User: What is the target?

Reply: It is a DUF2508 family protein from Lachnospiraceae, possibly a single domain of it.

User: Here are the sequences.

Target: MLTADDFLEETMAARVSQILEGDDRQAQELYGKQEAFIQGMEPDRKVQFEELIEDMIMWGARQCHLVYKAAFLDGLRLGHKAF

Starting design: KESKIVIRLAIIELKKYFKHFVFKKDDVSETSVTLVLRLLRRVIKRLKENTDDPDVKKELDEFEKYIVKELAEKVGGNKKLQEIIEKFVK

Predicted starting complex, target first:
């Protein structure tokens, strides 16, 4: 059963996904650097690097959530003042 | 625990990584295939451990199966890479 909060979360996730799926040259450059780094690493260092990538992914997801939520609420506040 | 939206955003970011590391490339390397498989398992395990929602757990399992299937199709007839995928999935 969908609550209003569930609907808002689904809408937010879909919108953030749409925004982030655009082409990003700097992301491709970052991925290339990461790939080059991994090629030369010893196995135990590869595991540590993969853990760092995992942490960066989680950190990015949390930051996107925080920024989108803040911007959404700021937009509501500005819209309220305009009317 | 991780919220449902953070979990879904992490999946989106994983898709972007995998697309740039493997699925957009003409040739795939053992390093790239291994990275995708290890990162996939690591993140899925972490996310499943940080949610109590069975629908989210099911979504994570389906995503993992989807990526493994897509990877197997991408590597095609390369027996060495197929063996790596098969060992990892077990």
């Amino acid at each position: 059963m969908l609550t209003a909060d569930d609907f808002l979360e689904e809408t937010m996730a879909a919108r953030v996904s749409q925004i982030l799926e655009g082409d990003d040259r700097q992301a491709q450059e970052l991925y290339g650097k990461q790939e080059a780094f991994i090629q030369g690493m010893e196995p135990d260092r590869k595991v540590q690097f993969e853990e760092l990538i995992e942490d960066m992914i989680m950190w990015g997801a949390r930051q996107c959530h925080l920024v989108y939520k803040a911007a959404f609420l700021d937009g509501l506040r500005l819209g309220h003042k305009a009317f | 625990k991780e919220s449902k939206i953070v979990i879904r955003l992490a999946i989106i970011e994983l898709k972007k990584y995998f697309k740039h590391f493997v699925f957009k490339k003409d040739d795939v390397s053992e390093t790239s295939v291994t990275l995708v498989l290890r990162l996939l398992r690591r993140v899925i395990k972490r996310l499943k451990e940080n949610t109590d929602d069975p629908d989210v757990k099911k979504e994570l399992d389906e995503f993992e199966k989807y990526i493994v299937k897509e990877l197997a199709e991408k590597v095609g007839g390369n027996k060495k890479l197929q063996e790596i995928i098969e060992k990892f999935v077990k």

Where does this 90-residue minibinder sit?

Reply: Its first two helices lie against a mostly helical site spanning target residues E9 to H65, with both nonpolar and charged side chains. All structures and outcomes here are model predictions, so experiments might show something different.

User: What does R38N do in the binder's second helix?

Reply: Predicted affinity is higher. Arginine forms a salt bridge with target E50, whereas the shorter, neutral asparagine hydrogen-bonds to it. Binder R42 also gains contact with E50, so the smaller residue may leave its neighbor more room. The change is carried into the parent sequence, the best design so far.

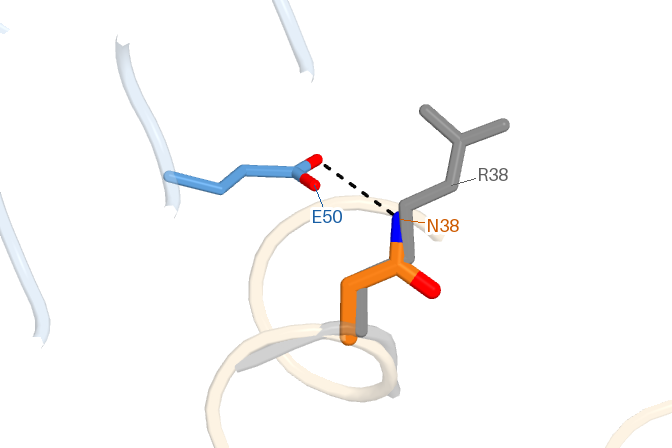
R38N beside target E50, with the old side chain gray, the new one orange and target residues blue. The close-ups each come from a single predicted structure, whose polar contacts are dashed; the text goes by what most predictions agree on, which may be fewer bonds.

User: And K4H, in the first helix?

Reply: Predicted affinity is essentially unchanged. Lysine and histidine both only graze target E9, so there seems little to gain or lose. K4 stays.

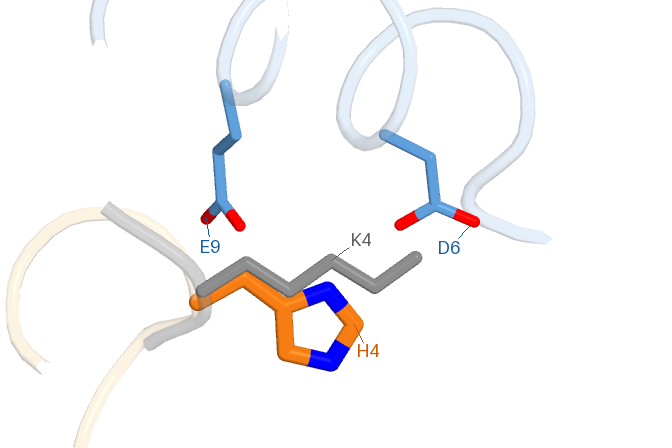
K4H near target D6 and E9.

User: What about N38M?

Reply: This variant comes out behind in the prediction. Methionine still touches target E50 but cannot replace asparagine's hydrogen bond, which probably makes it a poorer partner for a carboxylate. N38 stays.

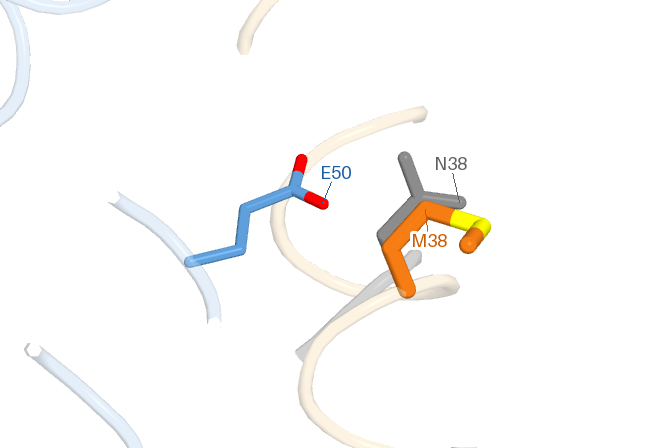
N38M beside target E50.

User: How does T31S fare, in the second helix?

Reply: It finishes about level in the prediction. Threonine rests against target Q39, while serine, a methyl group smaller, has no lasting target contact. That contact appears to count for little, and the parent sequence keeps T31.

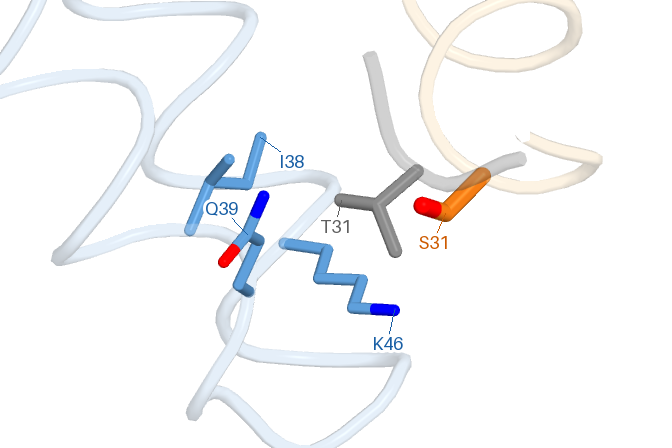
T31S with target I38, Q39 and K46.

User: What happens with L9R, in the first helix?

Reply: The change is predicted to destabilize the complex. Leucine nestles among target V16, A61, C64 and H65. Arginine adds a hydrogen bond to target S17 but loses C64 and H65, and its charge likely suits this largely nonpolar patch poorly. L9 stays.

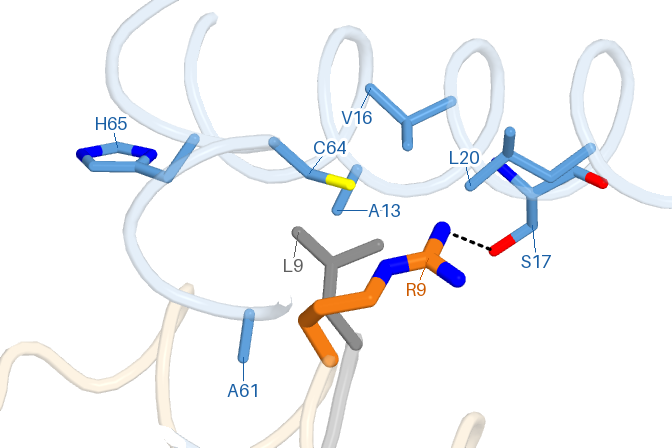
L9R among target V16, S17, A61, C64 and H65.

User: And R42L, in the second helix?

Reply: Predicted affinity is far lower, and the variant cannot be placed reliably on the target. Arginine lies along target E50, E51 and E54, forming salt bridges with the latter two. Leucine offers this acidic cluster neither charge nor hydrogen bonds, a likely reason for the drop. R42 stays.

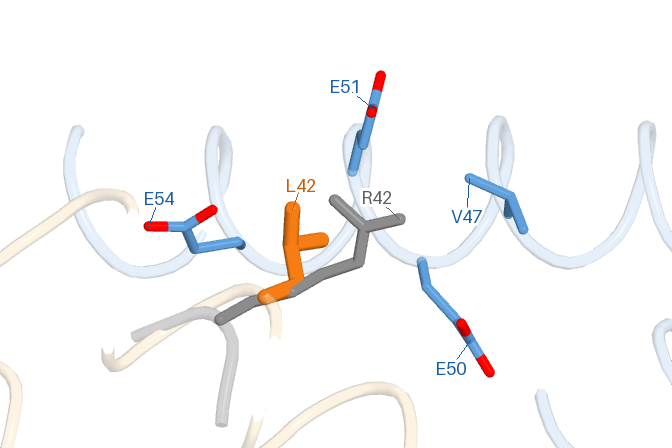
R42L with target V47, E50, E51 and E54.

User: What does L39Y do in the same helix?

Reply: It comes out far behind in the prediction. Leucine touches target I53, while tyrosine instead meets target E50 and E54, hydrogen-bonding to E54. Several contacts along the binder's first helix also shift, suggesting that the bulky ring disturbs the overall fit. L39 stays.

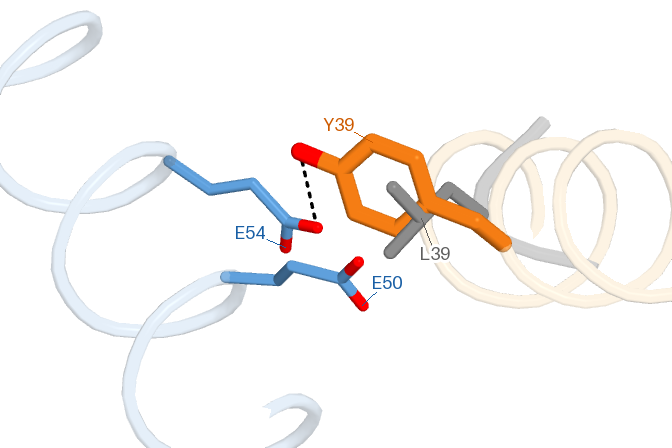
L39Y near target E50 and E54, with the old binder laid onto the new pose.

User: How about Y17F, in the first helix?

Reply: Predicted affinity is lower. Tyrosine contacts target Y31, Q34, I53 and I57 and hydrogen-bonds to Q34, whereas phenylalanine keeps only Y31 and I53. The hydroxyl is the sole difference, so it probably anchors the ring. Y17 stays.

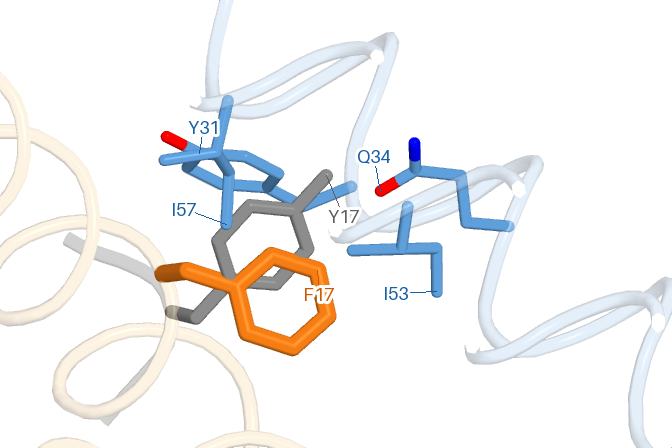
Y17F among target Y31, Q34, I53 and I57.

User: What if L9Y, K16Q and R42L come together?

Reply: They are predicted to destabilize the complex severely, leaving no trustworthy binding arrangement. In the parent sequence, L9 fills its nonpolar patch, K16 hydrogen-bonds to the backbone of target L20, and R42 pairs with the acidic cluster. R42L alone already causes a large drop, so this says little about the other changes. None is kept.

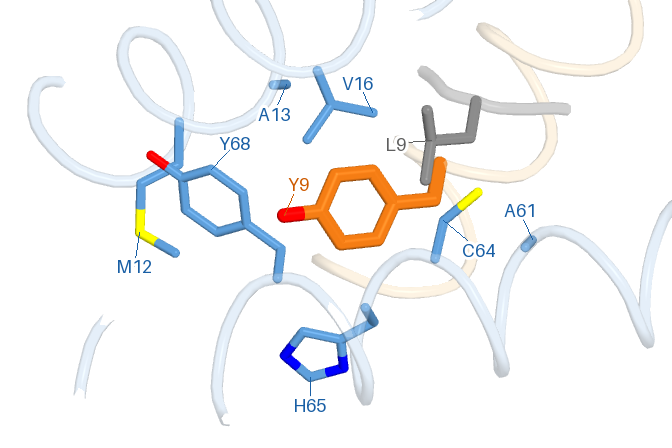
L9Y with target residues including V16, A61, C64 and H65.

User: And S29R, in a loop, with L39I and R42D?

Reply: This variant falls far behind in the prediction, and its placement is uncertain. Binder S29 has no lasting target contact to lose, and L39 touches target I53. Aspartate at 42 would face the target's glutamates with a like charge, a plausible problem, though the changes cannot be separated. All are dropped.

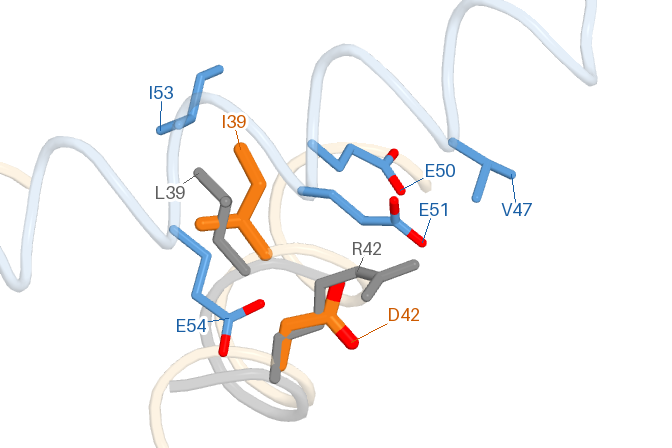
R42D and L39I near target E50, E51, I53 and E54, with the variant laid onto the earlier design's pose.

User: What about L14E, in the first helix?

Reply: Predicted affinity is much lower. Leucine only brushes target I57, and glutamate actually makes fuller contact with it. The likely cost is placing a negative charge against a nonpolar side chain and near target E54. L14 stays.

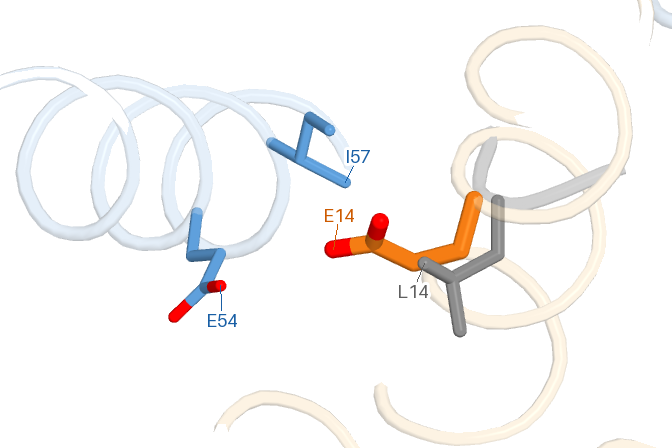
L14E near target E54 and I57.

User: How do I5F, A10I and E13Q fare together in that helix?

Reply: They come out behind in the prediction. F5 adds target E9 and V16 to isoleucine's contacts, and I10 presses more firmly than alanine against target M58 and A61. However, Q13 loses glutamate's hydrogen bond to target Y31, and binder V6 loses target A61 and R62. No single change can be blamed, and none is kept.

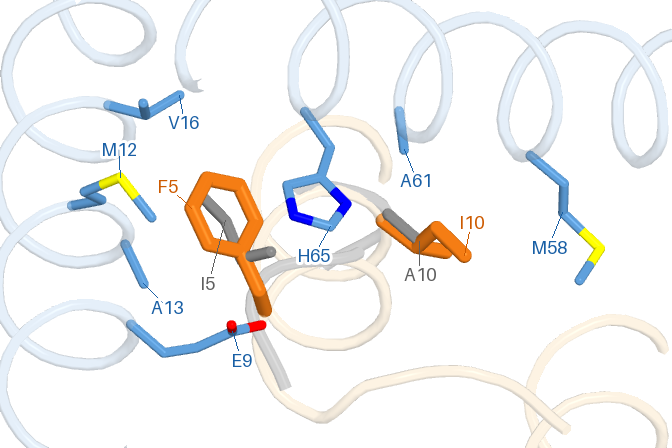
I5F and A10I with target residues including M12, V16, M58, A61 and H65.

User: And A10L alone?

Reply: It is predicted to destabilize the complex greatly, and no dependable pose emerges. Alanine sits lightly against target I57, M58 and A61, where leucine may not fit. The variant containing isoleucine here does retain a pose, so shape may matter as well as size. A10 stays.

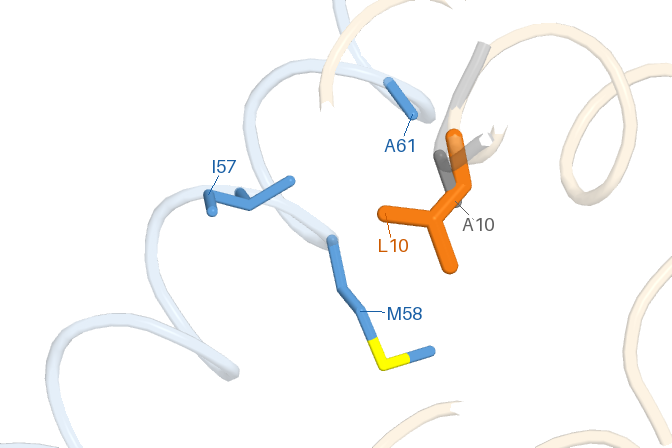
A10L facing target I57, M58 and A61.

User: What do K24H, K25Y and R42N do?

Reply: Predicted affinity is lower. Position 24, at the end of the binder's first helix, only skims the target with either residue. In the following loop, Y25 loses lysine's salt bridge to target E35. N42 hydrogen-bonds to target E54 but gives up arginine's salt bridges. The lost charge pairs may explain the result, though their shares are unknown. The parent sequence stands.

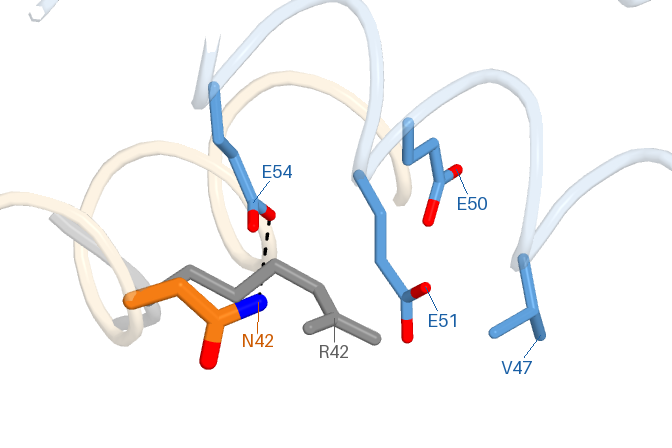
R42N with target V47, E50, E51 and E54.

User: How about L47F, in the second helix?

Reply: It ends up far behind in the prediction. Both residues contact target M58, so the local contacts do not explain the drop. Binder R8, K16 and R42 each lose a contact, hinting that the ring shifts the helices. L47 stays.

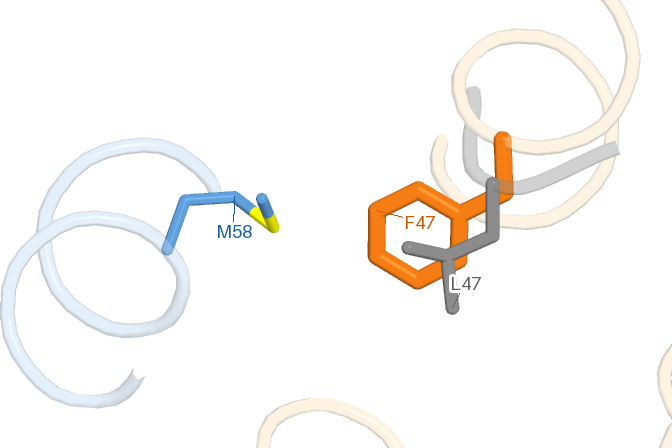
L47F beside target M58.

User: And L35F, also in the second helix?

Reply: This change is predicted to stabilize the complex. Leucine touches target I38 and E50; phenylalanine keeps those and reaches target F49 and I53. The ring probably covers nonpolar surface that leucine leaves open. Binder S29 also gains a hydrogen bond to target Q39. F35 joins the parent sequence.

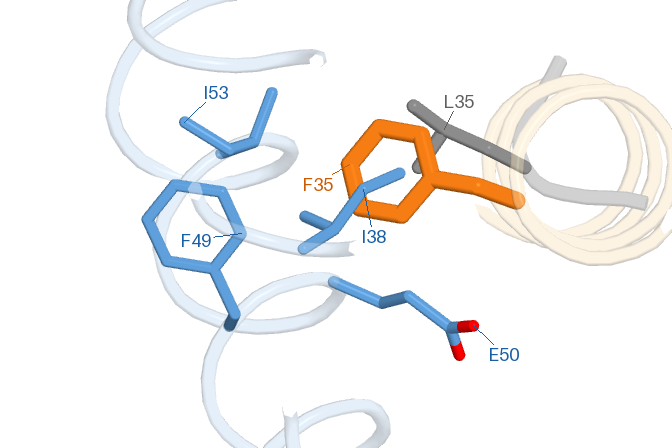
L35F among target I38, F49, E50 and I53.

User: What happens with E13R, Y17S and R42E?

Reply: Predicted affinity is far lower, with no credible placement on the target. The variant removes binder E13, which hydrogen-bonds to target Y31, strips away the Y17 ring, and reverses the charge facing target E50, E51 and E54. Any of these could contribute, and all are discarded.

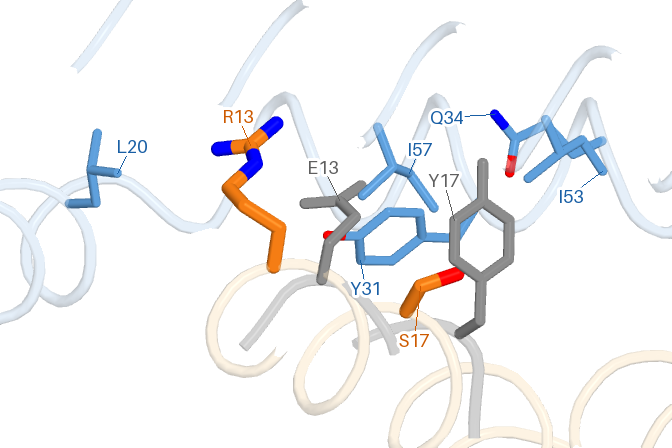
E13R and Y17S with target L20, Y31, Q34, I53 and I57.

User: What about E2M, in the binder's opening loop?

Reply: The prediction shows no real difference. Methionine keeps glutamate's contact with target M58 but loses the salt bridge to target R62, so that pairing seems dispensable. E2 stays.

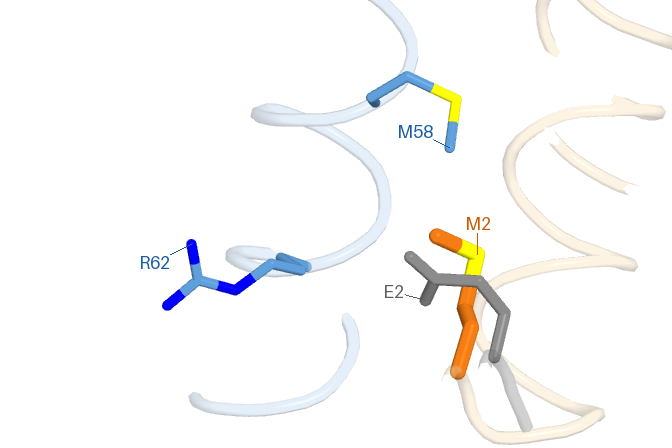
E2M near target M58 and R62.

User: And K25R, L39V and K90S together?

Reply: This variant comes out ahead in the prediction. R25 preserves the salt bridge to target E35. V39 contacts target E50 and I53, whereas leucine in the current parent sequence contacts I53, E54 and I57. Neither residue at the binder's C-terminal position 90 holds a target contact. The smaller valine may let the helices settle, as binder L14 now meets target I57, but no change can be credited alone. All three are carried forward.

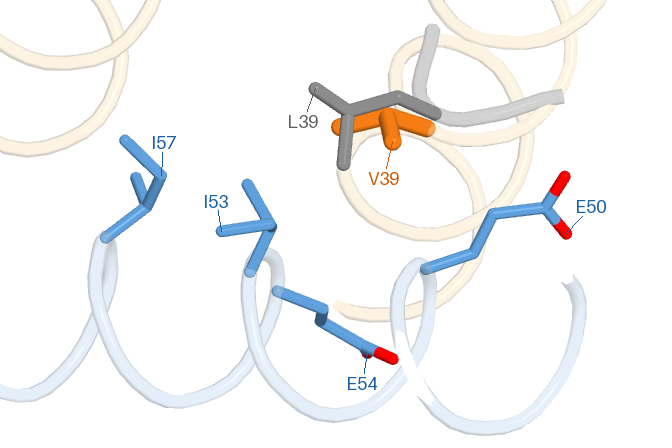
L39V with target E50, I53, E54 and I57.

User: Which design is best overall?

Reply: That last variant, which combines K25R, L35F, R38N, L39V and K90S. It comes out far ahead of the starting design in the prediction, and its interface is modelled with confidence.

Final design: KESKIVIRLAIIELKKYFKHFVFKRDDVSETSVTFVLNVLRRVIKRLKENTDDPDVKKELDEFEKYIVKELAEKVGGNKKLQEIIEKFVS

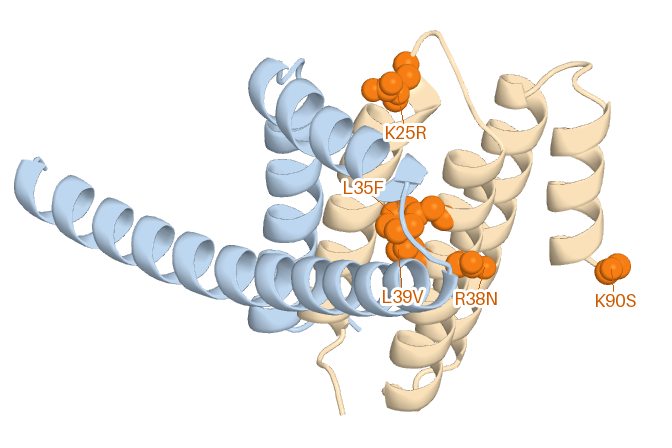
The final complex, with the target pale blue, the binder pale orange and side chains that differ from the start as orange spheres.

User: So what does this target want from a binder?

Reply: The predictions favor well-fitted nonpolar side chains with polar partners around them. On the binder's first helix, that means leucine at 9 against target V16, A61, C64 and H65, alanine at 10, leucine at 14 beside target I57, and tyrosine at 17 with its hydroxyl reaching target Q34.

On the second helix, they favor phenylalanine at 35 against target I38, F49 and I53, asparagine at 38 for target E50, and arginine at 42 for target E51 and E54. Leucine suits 47. Valine at 39 and arginine at 25 belong to the best design, though neither is tested alone. Binder positions 2, 4 and 31 tolerate the changes tried.

The predictions argue against charge at binder positions 9 and 14, losing the positive charge at 42, and extra bulk such as leucine at 10, tyrosine at 39 or phenylalanine at 47. An aromatic ring appears to help where it reaches additional nonpolar surface, as it does at 35.